Q: The target is a ribosome-associated sigma 54 modulation protein from Rhodospirillaceae.

Target sequence: MQNPLQITFHGIDHSEAVENRVREKVAKLEQFFDRITSCRVAIESDHKNSSNLHHKGNSYLVRIDLNVPGSELVVKRESDEHEDVYAALKGAFQAMERQLKEYVARSRGDVKSRANAS

Starting antibody Fv, numbered sequentially along each chain: VH: QVQLVESGGGVVRPGRSLRLSCAASGFTFSGYDMNWVRQAPGKGLEWVAYIEKDGSEKYYRDSVKGRFTISRDDSKNTLYLQMNSLRTEDTAVYYCARFPINRSEDVLTIGGSSVWGLGTTVTVSS VL: DIVMTQSPLSLSVTPGEPASISCRSSQSLVDRFGITYLDWYLQKPGHSPQLLIYLGSKRASGVPDRFSGSGSGTEYTLKISRVEAEDVGVYYCMQDREFPYTFGQGTKLEIK

All structures and effects on binding here are computed estimates, untested by experiment.

What happens with heavy-chain Thr28→Ser and Leu108→Phe together?

A: The pair underperforms the starting design in silico, so the start remains the reference, the best design so far. There, Thr28 in CDR-H1 hydrogen-bonds to target Asp110 through both side chain and backbone. Leu108 in CDR-H3 pairs its backbone with that of target Val74 and rests against Lys76. The variant cannot be placed reliably on the target, so its contacts are unknown, and neither mutation can be blamed alone.

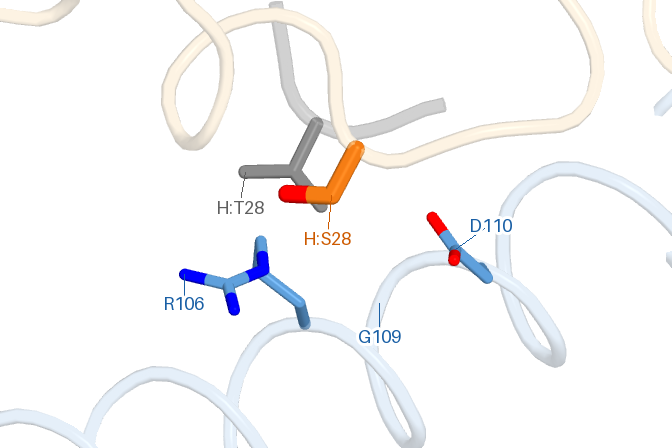
Heavy-chain Thr28→Ser, with the old side chain gray, the new one orange, and target Arg106, Gly109 and Asp110 blue. Throughout, dashed lines are the polar contacts of just the one model drawn; a bond that most other predictions lack is treated as absent in the text.

Q: How does heavy-chain Val107→Thr fare?

A: It ranks far better and becomes the reference. In CDR-H3, valine lies against target Val75 and Gln99. Threonine keeps only the Gln99 contact, while the neighboring Leu108 backbone gains a hydrogen bond to that glutamine. Elsewhere, heavy-chain Tyr32 settles against target Asp110, although heavy-chain Lys53 loses its salt bridge to target Glu102, and heavy-chain Ile110 its contact with target Val74. Threonine has valine's shape with a hydroxyl replacing a methyl, which plausibly suits the polar amide of Gln99.

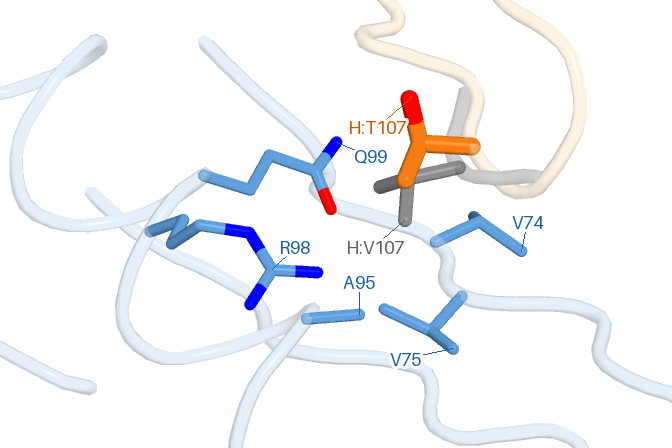
Heavy-chain Val107→Thr with target Val74, Val75, Ala95, Arg98 and Gln99.

Q: What about heavy-chain Gly26→Gln?

A: It scores level with the reference and is not kept. This CDR-H1 glycine only grazes target Asp110, Ser113 and Arg114, whereas glutamine lies against the helix at Arg114 and Ala117. Meanwhile heavy-chain Tyr32 stops packing against target Asp110, which may offset the added contact.

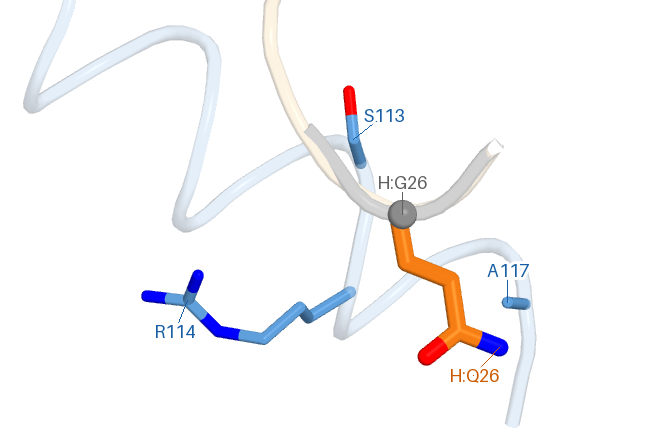
Heavy-chain Gly26→Gln with target Ser113, Arg114 and Ala117.

Q: And heavy-chain Gly111→Phe?

A: This mutation is predicted to be advantageous and is carried forward. The CDR-H3 glycine hardly reaches target Gly70. Phenylalanine leans on target Arg106 in the helix, and the backbone of heavy-chain Phe27 gains a hydrogen bond to target Ser113. An aromatic ring can cover arginine's long chain or flat charged group, a likely source of the gain.

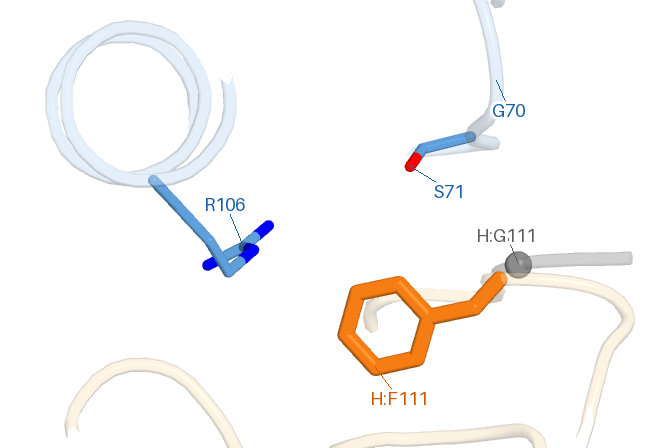
Heavy-chain Gly111→Phe with target Gly70, Ser71 and Arg106.

Q: What comes of combining heavy-chain Ser104→Asp with light-chain Leu38→Phe?

A: The ranking is essentially unchanged, and the reference stays. Neither position, in CDR-H3 and CDR-L1 respectively, holds a lasting contact with the target before or after. The new charge and the larger ring apparently find no partner there.

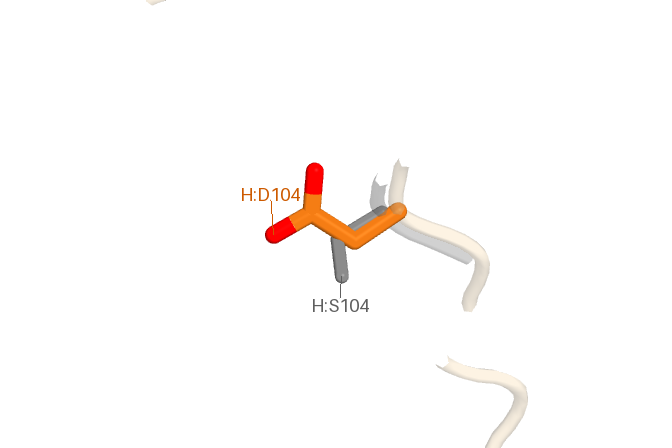
Heavy-chain Ser104→Asp, with no target residue close enough to draw.

Q: This step is heavy-chain Thr107→Ile. How does it compare?

A: It scores below the reference, so threonine stays. Isoleucine still touches target Gln99, but the hydrogen bond from the heavy-chain Leu108 backbone to that residue disappears, and light-chain Arg32 comes away from target Leu61. Both valine and isoleucine lack that neighboring bond and trail threonine, suggesting that a small polar side chain helps seat the loop against Gln99.

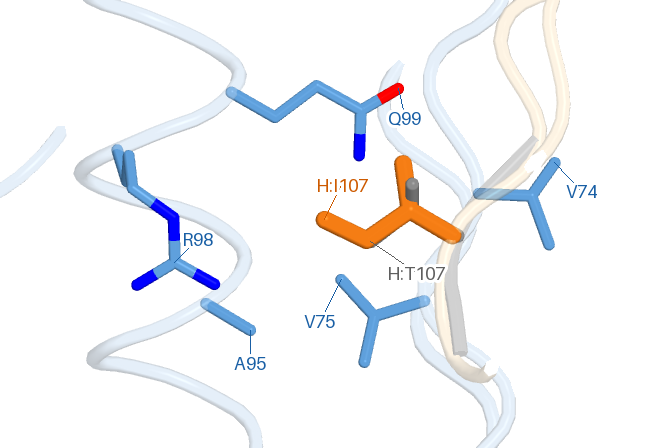
Heavy-chain Thr107→Ile with target Val74, Val75, Ala95, Arg98 and Gln99.

Q: What does light-chain Leu38→Val do?

A: It is predicted to be tolerated, with no gain, and the reference is unchanged. Like leucine and phenylalanine at this CDR-L1 position, valine makes no persistent target contact, which may be why side-chain size matters little here.

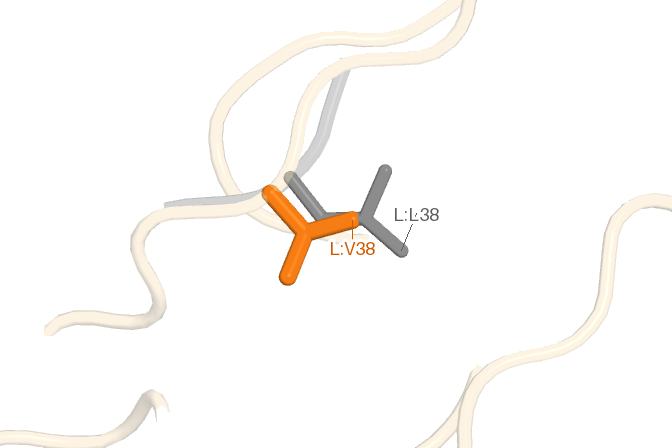
Light-chain Leu38→Val, with no target residue near enough to show.

Q: How about reversing a charge with heavy-chain Glu52→Lys?

A: The variant ranks alongside the reference and is set aside. Neither residue at this CDR-H2 position engages the target steadily. The adjacent heavy-chain Lys53 now sits near target Arg106, but bringing these positive charges together carries no evident net cost.

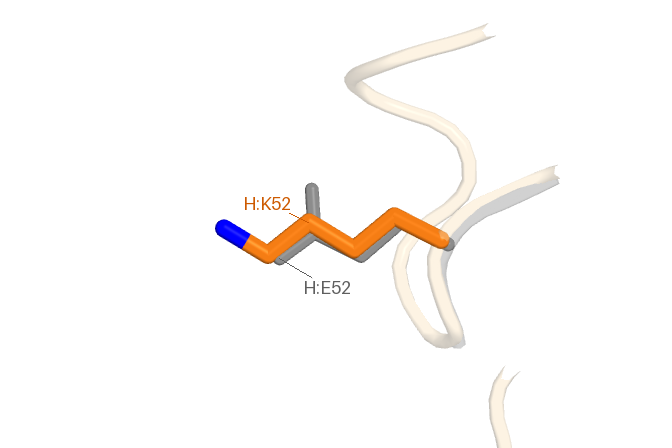
Heavy-chain Glu52→Lys, with no target residue within drawing range.

Q: What follows from heavy-chain Lys53→His plus light-chain Phe33→Gln?

A: Together they are predicted to be damaging, and both are dropped. Phe33 in CDR-L1 nestles among target Leu61, Arg63, Lys76 and Arg77. Glutamine retains the backbone hydrogen bond to Arg63 but packs against Lys76 alone. At heavy-chain position 53, lysine and histidine each just brush target Glu102. New contacts, heavy-chain Thr28 with target Arg106 and heavy-chain Asp106 with target Arg77, do not compensate. Losing the ring's broad coverage of the strands is a plausible cause, though this step cannot separate the mutations.

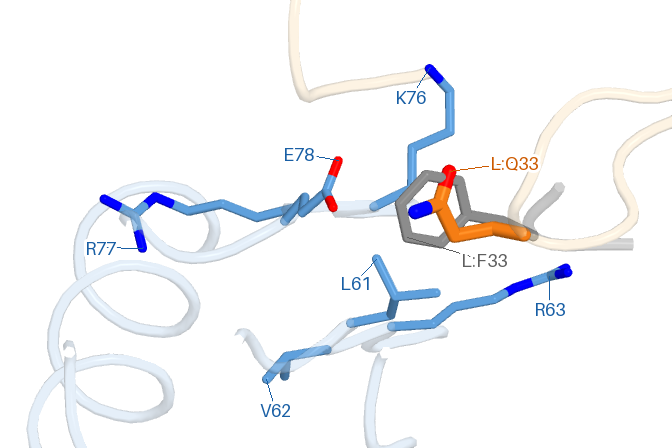
Light-chain Phe33→Gln with target Leu61, Val62, Arg63, Lys76, Arg77 and Glu78.

Q: Where does heavy-chain Arg103→Tyr land?

A: It lands about even with the reference and is not adopted. Neither side chain has a stable target contact from this part of CDR-H3. Heavy-chain Leu108 picks up packing against target Val74 and Lys76, without shifting the ranking.

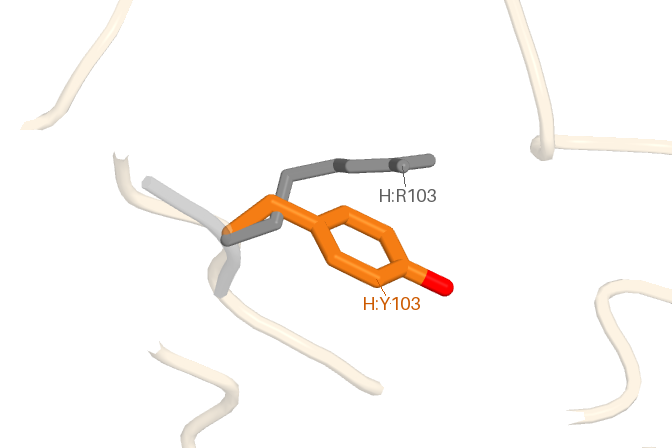
Heavy-chain Arg103→Tyr, with no target residue close enough to appear.

Q: And heavy-chain Thr28→Arg?

A: It is neutral in silico, so threonine remains. In the reference, Thr28 touches target Gly109 and hydrogen-bonds to Asp110 and to the helix backbone at Arg106, Gly109 and Asp110. Arginine gives up the side-chain bonds, keeps its own backbone bond to Asp110, and stretches along target Ala105, Arg106, Gly109 and Asp110. Wider packing seems to make up for the lost hydroxyl.

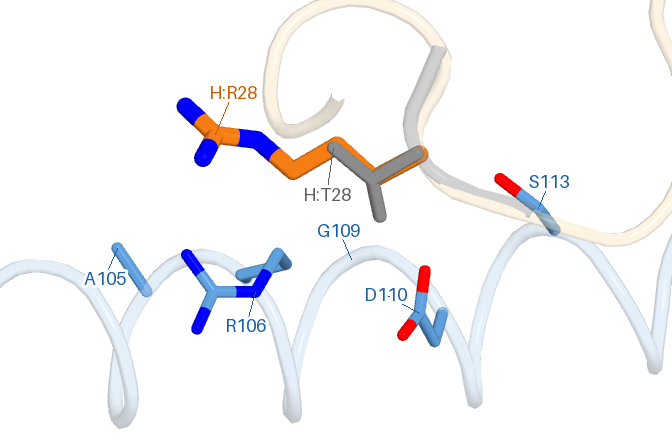
Heavy-chain Thr28→Arg with target Ala105, Arg106, Gly109, Asp110 and Ser113.

Q: What is the result of heavy-chain Gly112→Pro with light-chain Leu38→Val?

A: The pair outperforms the reference in silico, and both are carried forward. Gly112 in CDR-H3 has no consistent target contact, and proline only skims target Gly70. Light-chain position 38 still makes no steady contact, while heavy-chain Asp106 gains packing against target Arg77. Since Leu38→Val alone is neutral on the same reference, proline probably drives the gain, alone or with valine's help. Its own contacts explain little, but its ring restricts the backbone and may steady the loop.

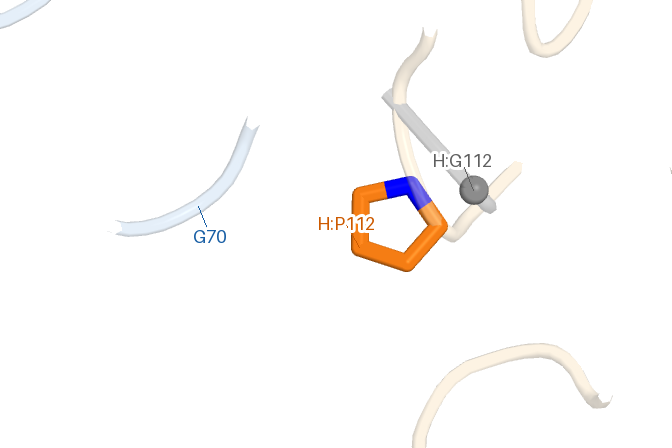
Heavy-chain Gly112→Pro with target Gly70.

Q: How does light-chain Gly34→Ala compare?

A: It makes no appreciable difference to the ranking, and glycine stays. Both residues sit at the fringe of target Arg63, so the extra methyl in CDR-L1 appears to fit without adding useful contact.

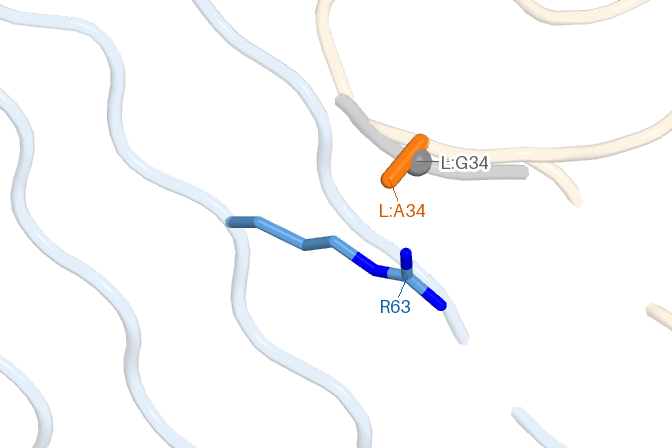
Light-chain Gly34→Ala with target Arg63.

Q: What about heavy-chain Asn102→Thr?

A: It scores much like the reference, which is retained. The CDR-H3 asparagine has only a glancing contact with target Arg106, and threonine has none that persists, so there is probably little to lose. Heavy-chain Leu108 gains contact with target Lys76, again without evident benefit.

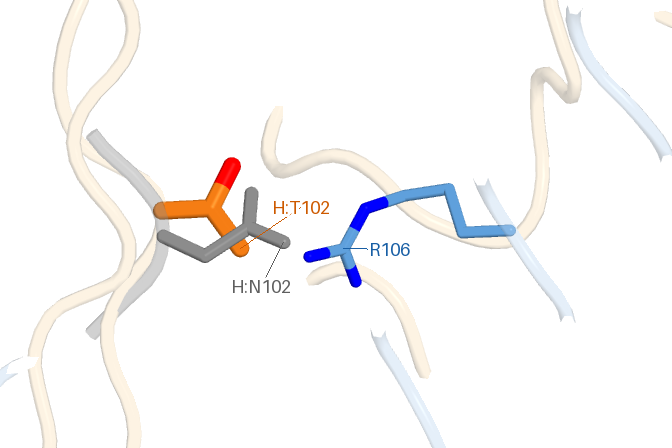
Heavy-chain Asn102→Thr with target Arg106.

Q: What happens with heavy-chain Asp106→Tyr?

A: The mutation is predicted to be tolerated but no better, so aspartate is kept. Both residues pair their backbone with that of target Lys76 and lie against Arg77. Tyrosine forfeits the salt bridge to Arg77, suggesting that the charge at this CDR-H3 position is dispensable or that ring packing replaces it.

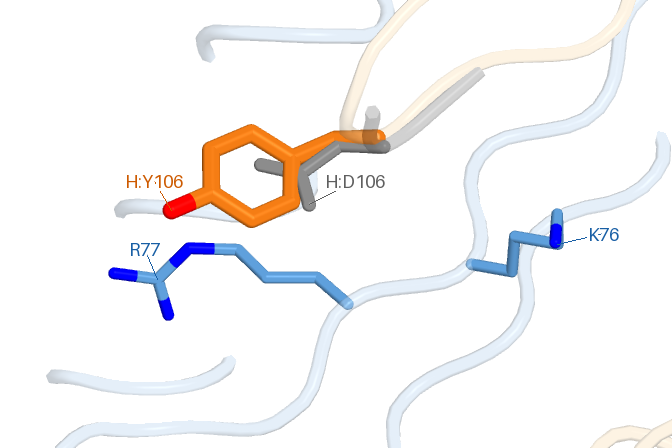
Heavy-chain Asp106→Tyr with target Lys76 and Arg77.

Q: And heavy-chain Ile110→Phe?

A: It ranks on a par with the reference and is not taken up. Isoleucine in CDR-H3 rests on target Glu72, with backbone hydrogen bonds to Ser71 and Glu72. Phenylalanine keeps the Glu72 bond, loses the one to Ser71 and shifts its packing to target Val74. Target Lys76 also trades contact with light-chain Ile35 for heavy-chain Leu108. These exchanges appear to balance.

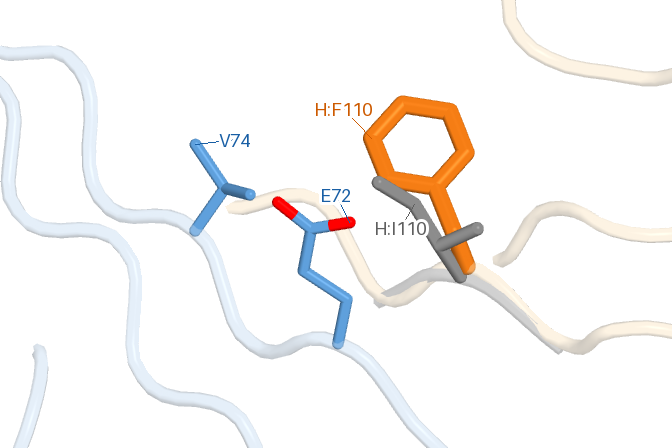
Heavy-chain Ile110→Phe with target Glu72 and Val74.

Q: Which design ranks best overall?

A: The one carrying heavy-chain Val107→Thr, Gly111→Phe and Gly112→Pro with light-chain Leu38→Val. It ranks far better than the start, and its interface is predicted with confidence.

Its sequence: VH: QVQLVESGGGVVRPGRSLRLSCAASGFTFSGYDMNWVRQAPGKGLEWVAYIEKDGSEKYYRDSVKGRFTISRDDSKNTLYLQMNSLRTEDTAVYYCARFPINRSEDTLTIFPSSVWGLGTTVTVSS VL: DIVMTQSPLSLSVTPGEPASISCRSSQSLVDRFGITYVDWYLQKPGHSPQLLIYLGSKRASGVPDRFSGSGSGTEYTLKISRVEAEDVGVYYCMQDREFPYTFGQGTKLEIK

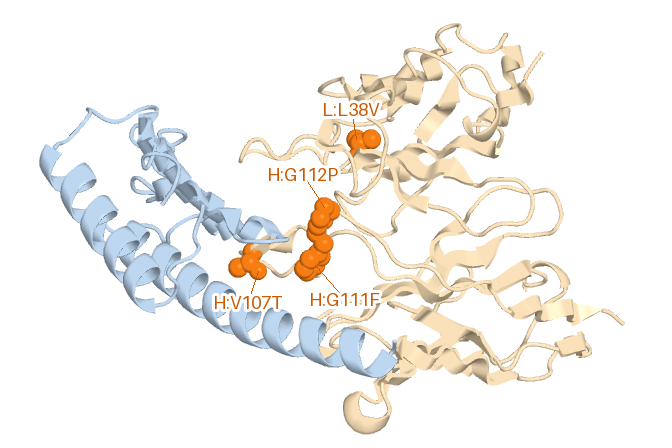
The whole final complex, with the target pale blue, the binder pale orange and side chains that differ from the start as orange spheres.

Q: What does this target want from a binder?

A: The predictions favor a CDR-H3 that runs along the target's strand while reaching its helix. Heavy-chain Asp106, Leu108 and Ile110 pair their backbones with target Lys76, Val74 and Glu72, and aromatic replacements at binder positions 106 and 110 preserve that pairing. Target Gln99 is met by small polar side chains, heavy-chain Thr107 and Thr109. An aromatic ring at heavy-chain 111 suits target Arg106, and proline appears preferable to glycine just after that ring.

Around this loop, light-chain Phe33 covers target Leu61 and the nearby basic side chains, while light-chain Arg32 and Lys58 form salt bridges with target Glu78 and Glu72. Heavy-chain Thr28 and Tyr32 offer hydrogen bonds to target Asp110, and heavy-chain Lys53 again pairs with target Glu102 in the best design.

The predictions disfavor hydrophobic valine or isoleucine at heavy-chain 107, heavy-chain Ser28 combined with Phe108, and heavy-chain His53 combined with light-chain Gln33. Changing charge or bulk where side chains stay clear of the target generally brings no predicted gain.